Target, arsenate reductase: MTDLTLYHNPRCSKSRGALELLQAQGLTPIVVRYLETPLDAAQLKALLGKLQISARQLLRTGEEEYKTLNLVDESLSETQLIAAIATHPKLMERPILETADKAVIGRPPEKILEILP

Starting antibody Fv: VH: QVQLVQSGAEVKKPGASVKVSCKASGYTFTLHPMHWVRQAPGQGLEWMGYIIPKYNDAEYNQKFKDRVTMTRDTSTSTVYMELSSLRSEDTAVYYCARVNLKQMGFAYWGQGTLVTVSS VL: DVVMTQSPLSLPVTLGQPASISCRSSQSLVNLNGDNMLHWFQQRPGQSPRRLIYKASNRDSGVPDRFSGSGSGTDFTLKISRVEAEDVGVYYCSQDYTEPTTFGGGTKVEIK

This is the structural model for those sequences.
Amino acid sequence: MTDLTLYHNPRCSKSRGALELLQAQGLTPIVVRYLETPLDAAQLKALLGKLQISARQLLRTGEEEYKTLNLVDESLSETQLIAAIATHPKLMERPILETADKAVIGRPPEKILEILP
Amino acid sequence: QVQLVQSGAEVKKPGASVKVSCKASGYTFTLHPMHWVRQAPGQGLEWMGYIIPKYNDAEYNQKFKDRVTMTRDTSTSTVYMELSSLRSEDTAVYYCARVNLKQMGFAYWGQGTLVTVSS
Amino acid sequence: DVVMTQSPLSLPVTLGQPASISCRSSQSLVNLNGDNMLHWFQQRPGQSPRRLIYKASNRDSGVPDRFSGSGSGTDFTLKISRVEAEDVGVYYCSQDYTEPTTFGGGTKVEIK
Repeated sequence: MTDLTLYHNPRCSKSRGALELLQAQGLTPIVVRYLETPLDAAQLKALLGKLQISARQLLRTGEEEYKTLNLVDESLSETQLIAAIATHPKLMERPILETADKAVIGRPPEKILEILP
Repeated sequence: QVQLVQSGAEVKKPGASVKVSCKASGYTFTLHPMHWVRQAPGQGLEWMGYIIPKYNDAEYNQKFKDRVTMTRDTSTSTVYMELSSLRSEDTAVYYCARVNLKQMGFAYWGQGTLVTVSS
Repeated sequence: DVVMTQSPLSLPVTLGQPASISCRSSQSLVNLNGDNMLHWFQQRPGQSPRRLIYKASNRDSGVPDRFSGSGSGTDFTLKISRVEAEDVGVYYCSQDYTEPTTFGGGTKVEIK
């Protein structure tokens, strides 16, 4: 049995679509509602390492907080961006499927299947 | 077998809108996102976005975000792509396409719909 | 956006001779499972694209074995070992490693 974690927003159709695709494959991930249980900076750094992307690539640029925190500013450091996401979890792109050593953003939802054996 | 059958060719004037349909069969319609790709005459392929049919929810390439709307009708297993404020450079063949979940990439394509925008 | 660059743009080939088409991406297309998220398509005149090769080197069902794909990371090649008349058309590479999905500009294969 492969341990799978899905970072999930039940109000997001792509996040629901990803869960349905996993269930259609016979898989039952641990579902983390990251808006209710936000990741801290250390957890975000670990997740970004599994995703192999920058914090800027994890940002939802359409969120109000992106504008109010002026996150378009390209001089902001990786650490500053991670802190922004930790404080404002709506900024985190979703869904994200995570295994012990890998992670992937499910956009489109079928991409979550890329890291499965 | 997966089949994607599109609506027929259309001729439009600049400023109008066009709505292209893609009827799907041979698979669980609501489970799989449907993508749209266009090809201007003599040009390459350009991804426009996708719709998640179960939720009638779409993601668009930023280039088209203000002018494209994707919808569907689950009772007929049909998706629609509507492009508004047409310009001559929107003259293209519009394809619906679907990913193969195991292999990835666009394994299934509609036959294409020619949309001609001319004054 | 990932830029996909194909060469040559036009490839006239004598029947029975080999053809080679190059595709280069602006960043690595290798995902965390080690798969190259690069696919090859053939578009015959007047037809829809047809996937030939998925994940850089896997031949689709029904595709003749004279077609092969190779490469990894940023540099990829589609080869036709012996070009036949039915191989005329435009060939595209594409990546779905990251959104938006992008395509190469195409390579037109013609019989000279």

The site centered on two helical stretches of the target, Ser13 to Ala24 and Pro109 to Glu114, with nearby loops. The heavy chain (HC) covered the first stretch and the area around Pro109 and Glu110. The light chain (LC) reached Lys111, Glu114 and a patch around Lys102. Numbering runs sequentially along each chain. All structures and binding effects here were inferred by computation, and none was observed experimentally.

## Round 1: HC H35K and I52H

HC H35K with I52H gave a far poorer predicted binder than the starting parent. His35 had rested on target Pro108 and hydrogen-bonded to Glu110, while Ile52 lay against Lys14 and Pro109. The variant could not be placed reliably. A flexible lysine may have missed the histidine's geometry, or a polar ring may have suited the proline surface badly.

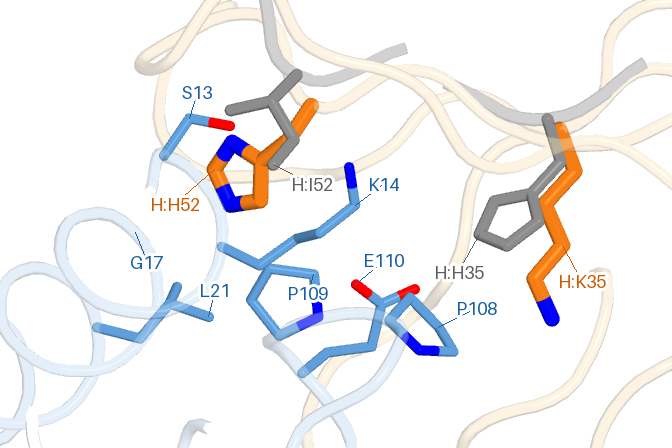
HC H35K and I52H laid onto the parent's pose near target Lys14, Pro108, Pro109 and Glu110, with old side chains gray, new ones orange and target residues blue. Throughout, dashed lines are the polar contacts of just the one model drawn; a bond that most other predictions lack is treated as absent in the text.

## Round 2: HC L31Y

The CDR-H1 edit HC L31Y made a much poorer predicted binder. Leu31 had met target Leu21 and Ala24, a small nonpolar patch on the helix. No dependable pose emerged with tyrosine, whose rigid ring may have been too bulky there.

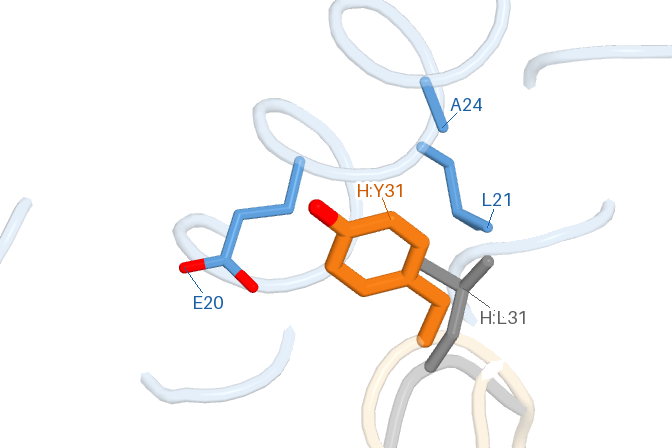
HC L31Y beside target Glu20, Leu21 and Ala24.

## Round 3: HC D57P

With HC D57P, the design was a poorer predicted binder. Asp57, in CDR-H2, had hydrogen-bonded to target Ser13 and formed a salt bridge with Lys14. The new pose was uncertain, but a proline side chain can supply neither interaction.

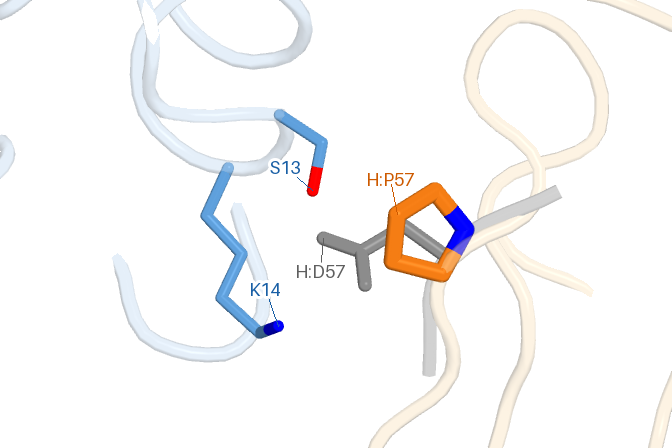
HC D57P near target Ser13 and Lys14.

## Round 4: HC H32Y and N100H

HC H32Y and N100H together yielded a comparable predicted binder, and the parent was kept. Neither position, in CDR-H1 and CDR-H3 respectively, touched the target consistently before or after.

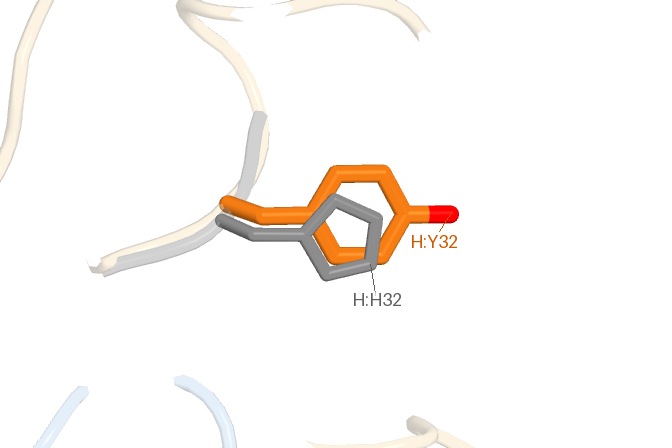
HC H32Y, with no target residue close enough to draw.

## Round 5: HC L101I and LC L32I

Pairing HC L101I with LC L32I produced a poorer predicted binder. HC Leu101 had nestled among target Leu21, Glu110 and Leu113. LC Leu32 had touched Leu51, Gln52, Lys102 and Ala103, with a backbone hydrogen bond to Lys102. The variant's placement was unreliable. Isoleucine is similarly hydrophobic but branches nearer the backbone, so shape probably mattered at one or both sites.

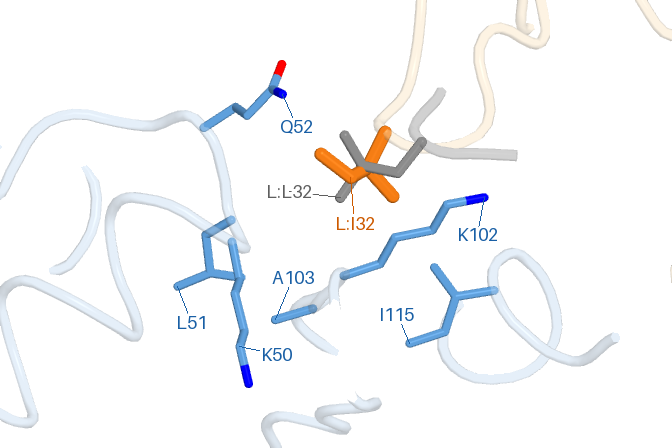
LC L32I near target Leu51, Gln52, Lys102 and Ala103.

## Round 6: LC L32S and D35N

LC L32S with D35N gave a far better predicted binder, which became the parent. Ser32 gave up the leucine's contacts with target Leu51 and Gln52, stayed against Lys102 and hydrogen-bonded to the backbone of Ala103. Neighboring LC Asn33 settled against Lys102 but lost its bond to the Leu116 backbone. Position 35 made no lasting contact with either side chain.

A small hydroxyl may have fitted this exposed backbone better, and removing a negative charge may also have helped CDR-L1. Neither edit was tested alone.

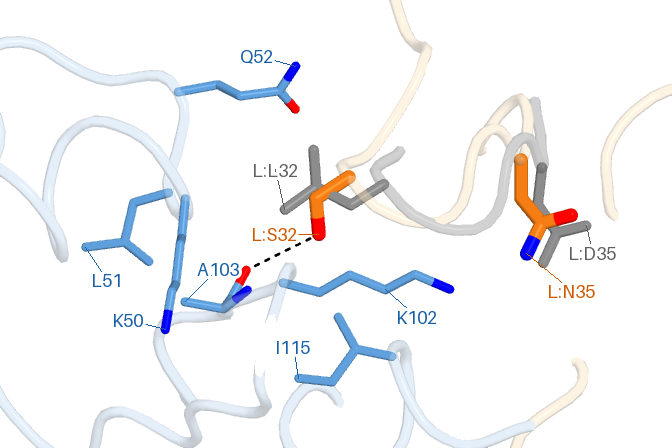
LC L32S and D35N, with target Leu51, Gln52, Lys102 and Ala103.

## Round 7: HC H32Y

HC H32Y, alone on the new parent, was a poorer predicted binder. Tyr32 reached target Leu21, whereas histidine had made no stable contact. The added contact did not explain the decline. Round 4 had differed in both parent and companion edit, so the effect may depend on context.

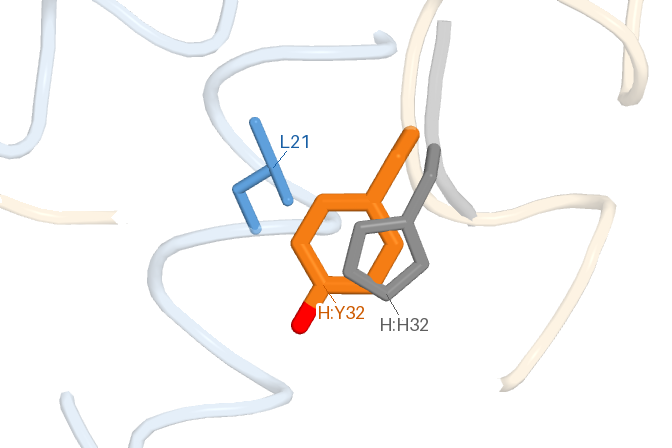
HC H32Y beside target Leu21.

## Round 8: HC L31D and LC S32Y

A much poorer predicted binder came from HC L31D with LC S32Y. HC Leu31 had been lying against target Glu20, Leu21 and Ala24, and LC Ser32 had bonded to the Ala103 backbone. No trustworthy pose remained. Aspartate would bring negative charge to a nonpolar patch beside Glu20, and tyrosine could crowd the serine's niche. Either might have been responsible.

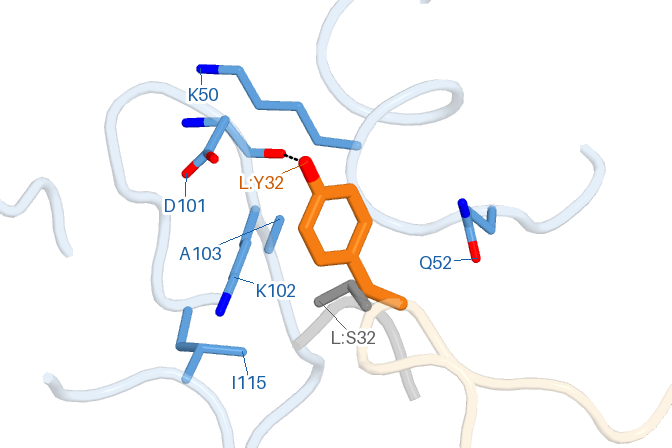
LC S32Y near target Lys50, Lys102 and Ala103.

## Round 9: HC L101Q

HC L101Q left the design a far poorer predicted binder. The leucine had spanned target Leu21 and Leu113 alongside Glu110, and the glutamine variant had no well-defined pose. A polar amide probably matched those two leucines badly.

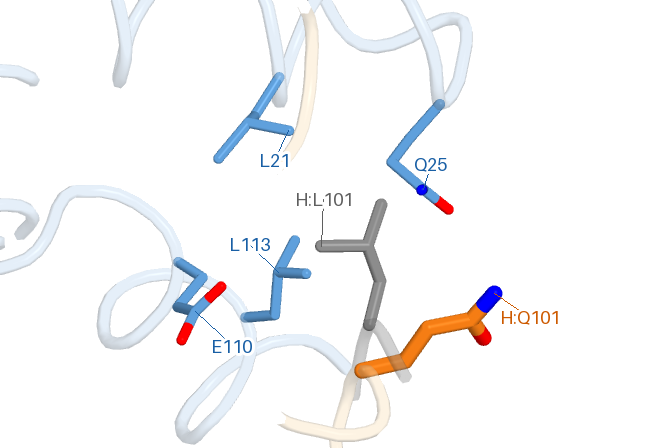
HC L101Q among target Leu21, Gln25, Glu110 and Leu113.

## Round 10: LC T101V

The CDR-L3 edit LC T101V resulted in a poorer predicted binder. Valine replaced a hydroxyl with a methyl group, but neither residue held a target contact, so the interface offered no explanation.

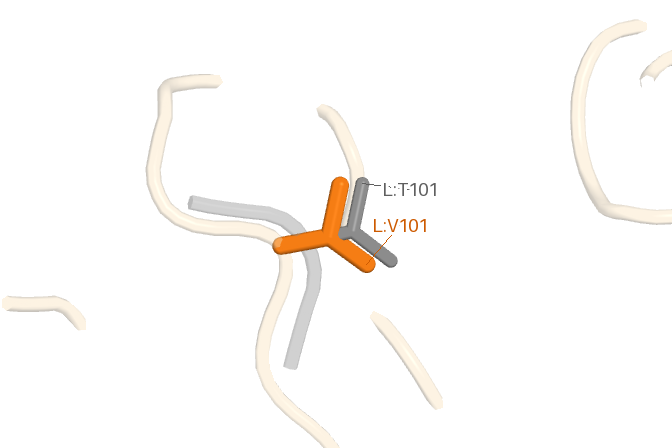
LC T101V, with no target residue in drawing range.

## Round 11: LC P100H

LC P100H made a better predicted binder and was carried forward. Neither proline nor histidine engaged the target steadily. However, adjacent LC Glu99 gained a salt bridge with target Arg107, and LC Ser32 added a hydrogen bond to the Lys50 backbone. Releasing proline's constraint may have let CDR-L3 adjust.

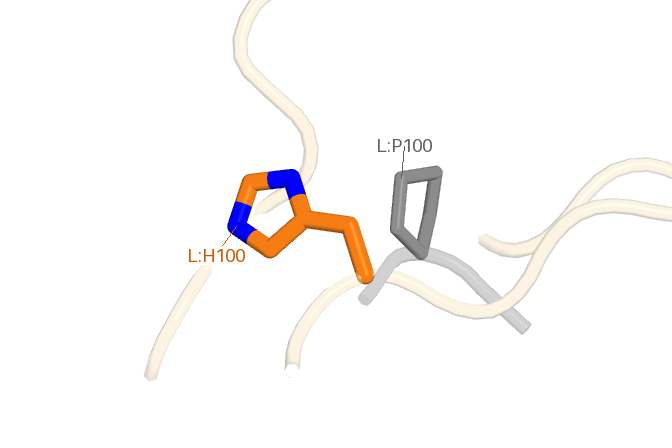
LC P100H, with no target residue near enough to show.

## Round 12: HC Y50A and Y55E

Combining HC Y50A and Y55E gave a markedly poorer predicted binder. Tyr50 had covered target Lys14, Pro108 and Pro109. Tyr55 had lain along Ser13, Arg16 and Glu20, hydrogen-bonding to the last. The new pose was unresolved. Losing either ring, or placing a carboxylate near Glu20, could have accounted for the drop.

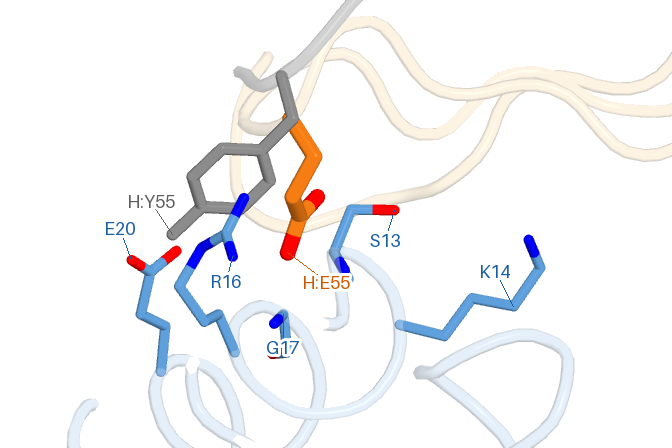
HC Y55E laid onto the parent's pose near target Ser13, Arg16 and Glu20.

## Round 13: HC D57L

With HC D57L, the design became a far poorer predicted binder. The parent's Asp57 no longer formed its Lys14 salt bridge but still hydrogen-bonded to target Ser13. Leucine touched both residues without that bond.

Elsewhere, HC Tyr50 and LC Glu99 gained polar contacts with Lys14, and HC Met104 reached Glu114. HC Leu31, Pro33 and Ile52 lost contact with Glu20, Pro109 and Ser13, respectively. Together with round 3, this suggested that position 57 needed a polar partner for Ser13.

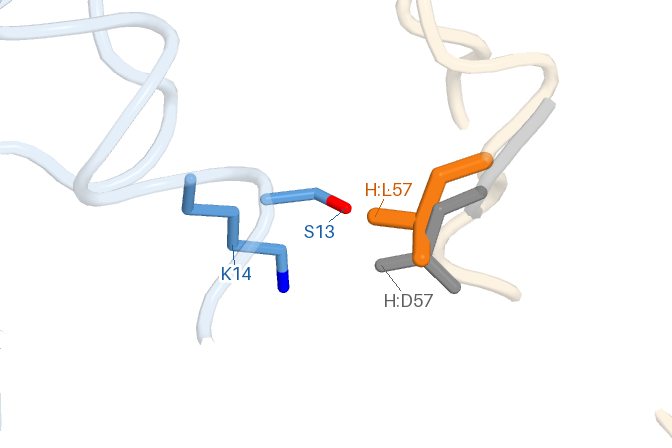
HC D57L beside target Ser13 and Lys14.

## Round 14: HC Y55F

HC Y55F was an essentially equivalent predicted binder and was not adopted. Phenylalanine stayed against target Ser13 and Arg16 but lost Glu20, hydrogen bond included. Meanwhile, HC Met104 reached Glu114 and LC Lys55 formed a salt bridge with it. The hydroxyl appeared dispensable, although those gains may have masked a cost.

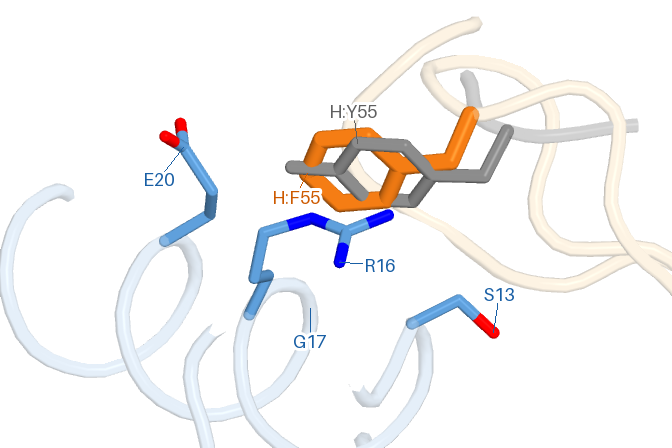
HC Y55F near target Ser13, Arg16 and Glu20.

## Round 15: LC N31S

LC N31S proved neither a better nor a poorer predicted binder, so the parent stood. Serine preserved the asparagine's hydrogen bond to target Glu114, suggesting that either small donor could serve. LC Asn35 and Lys55 also engaged Glu114, and HC Lys102 bonded to the Pro117 backbone, while LC Glu99 slipped off Pro108.

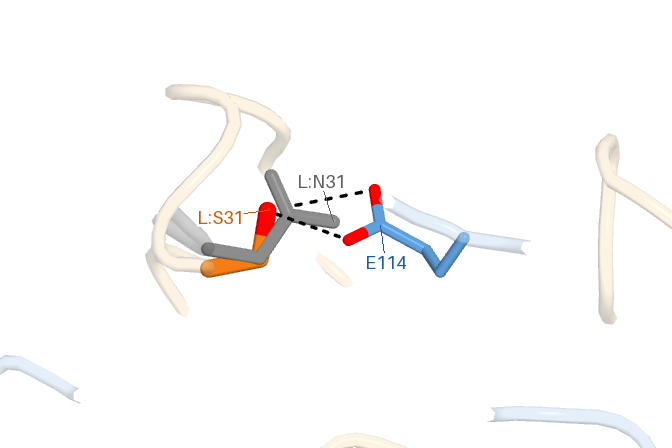
LC N31S beside target Glu114.

## Final design

The best design came from round 11 and carried LC L32S, D35N and P100H. It was a far better predicted binder than the start, with a confidently modelled interface.

Final sequences: VH: QVQLVQSGAEVKKPGASVKVSCKASGYTFTLHPMHWVRQAPGQGLEWMGYIIPKYNDAEYNQKFKDRVTMTRDTSTSTVYMELSSLRSEDTAVYYCARVNLKQMGFAYWGQGTLVTVSS VL: DVVMTQSPLSLPVTLGQPASISCRSSQSLVNSNGNNMLHWFQQRPGQSPRRLIYKASNRDSGVPDRFSGSGSGTDFTLKISRVEAEDVGVYYCSQDYTEHTTFGGGTKVEIK

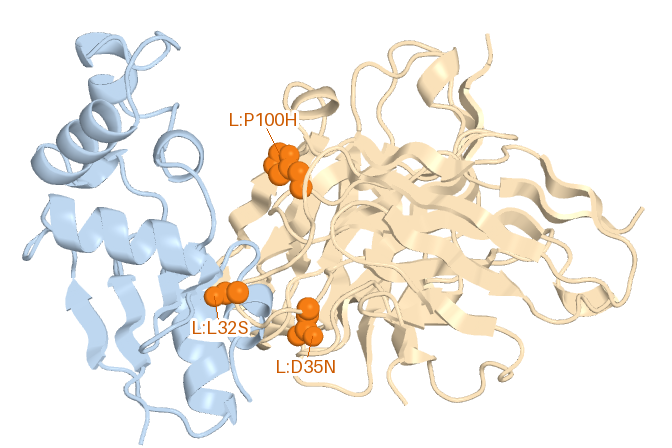
The final complex, with the target pale blue, the binder pale orange and side chains that differ from the start as orange spheres.

## What this target wants

The predictions favored keeping the heavy chain's contacts: leucines at HC 31 and 101 for the nonpolar surface around target Leu21, Ala24 and Leu113, and aspartate at HC 57 for Ser13. At HC 55, either tyrosine or phenylalanine served. HC His35, Tyr50 and Ile52 covered target Pro108 and Pro109 and looked worth retaining, though they were only edited in pairs.

On the light chain, the predictions favored a small hydrogen-bond donor at 31 for target Glu114, and Ser32 together with Asn35 by the Lys102 patch. Histidine was preferred over proline at LC 100, with LC Glu99 pairing with target Arg107.

They disfavored tyrosine at HC 31, a polar amide at HC 101, nonpolar replacements at HC 57 and valine at LC 101. Extra contacts alone did not ensure a better predicted binder, and residues that never steadily touched the target could still change the outcome.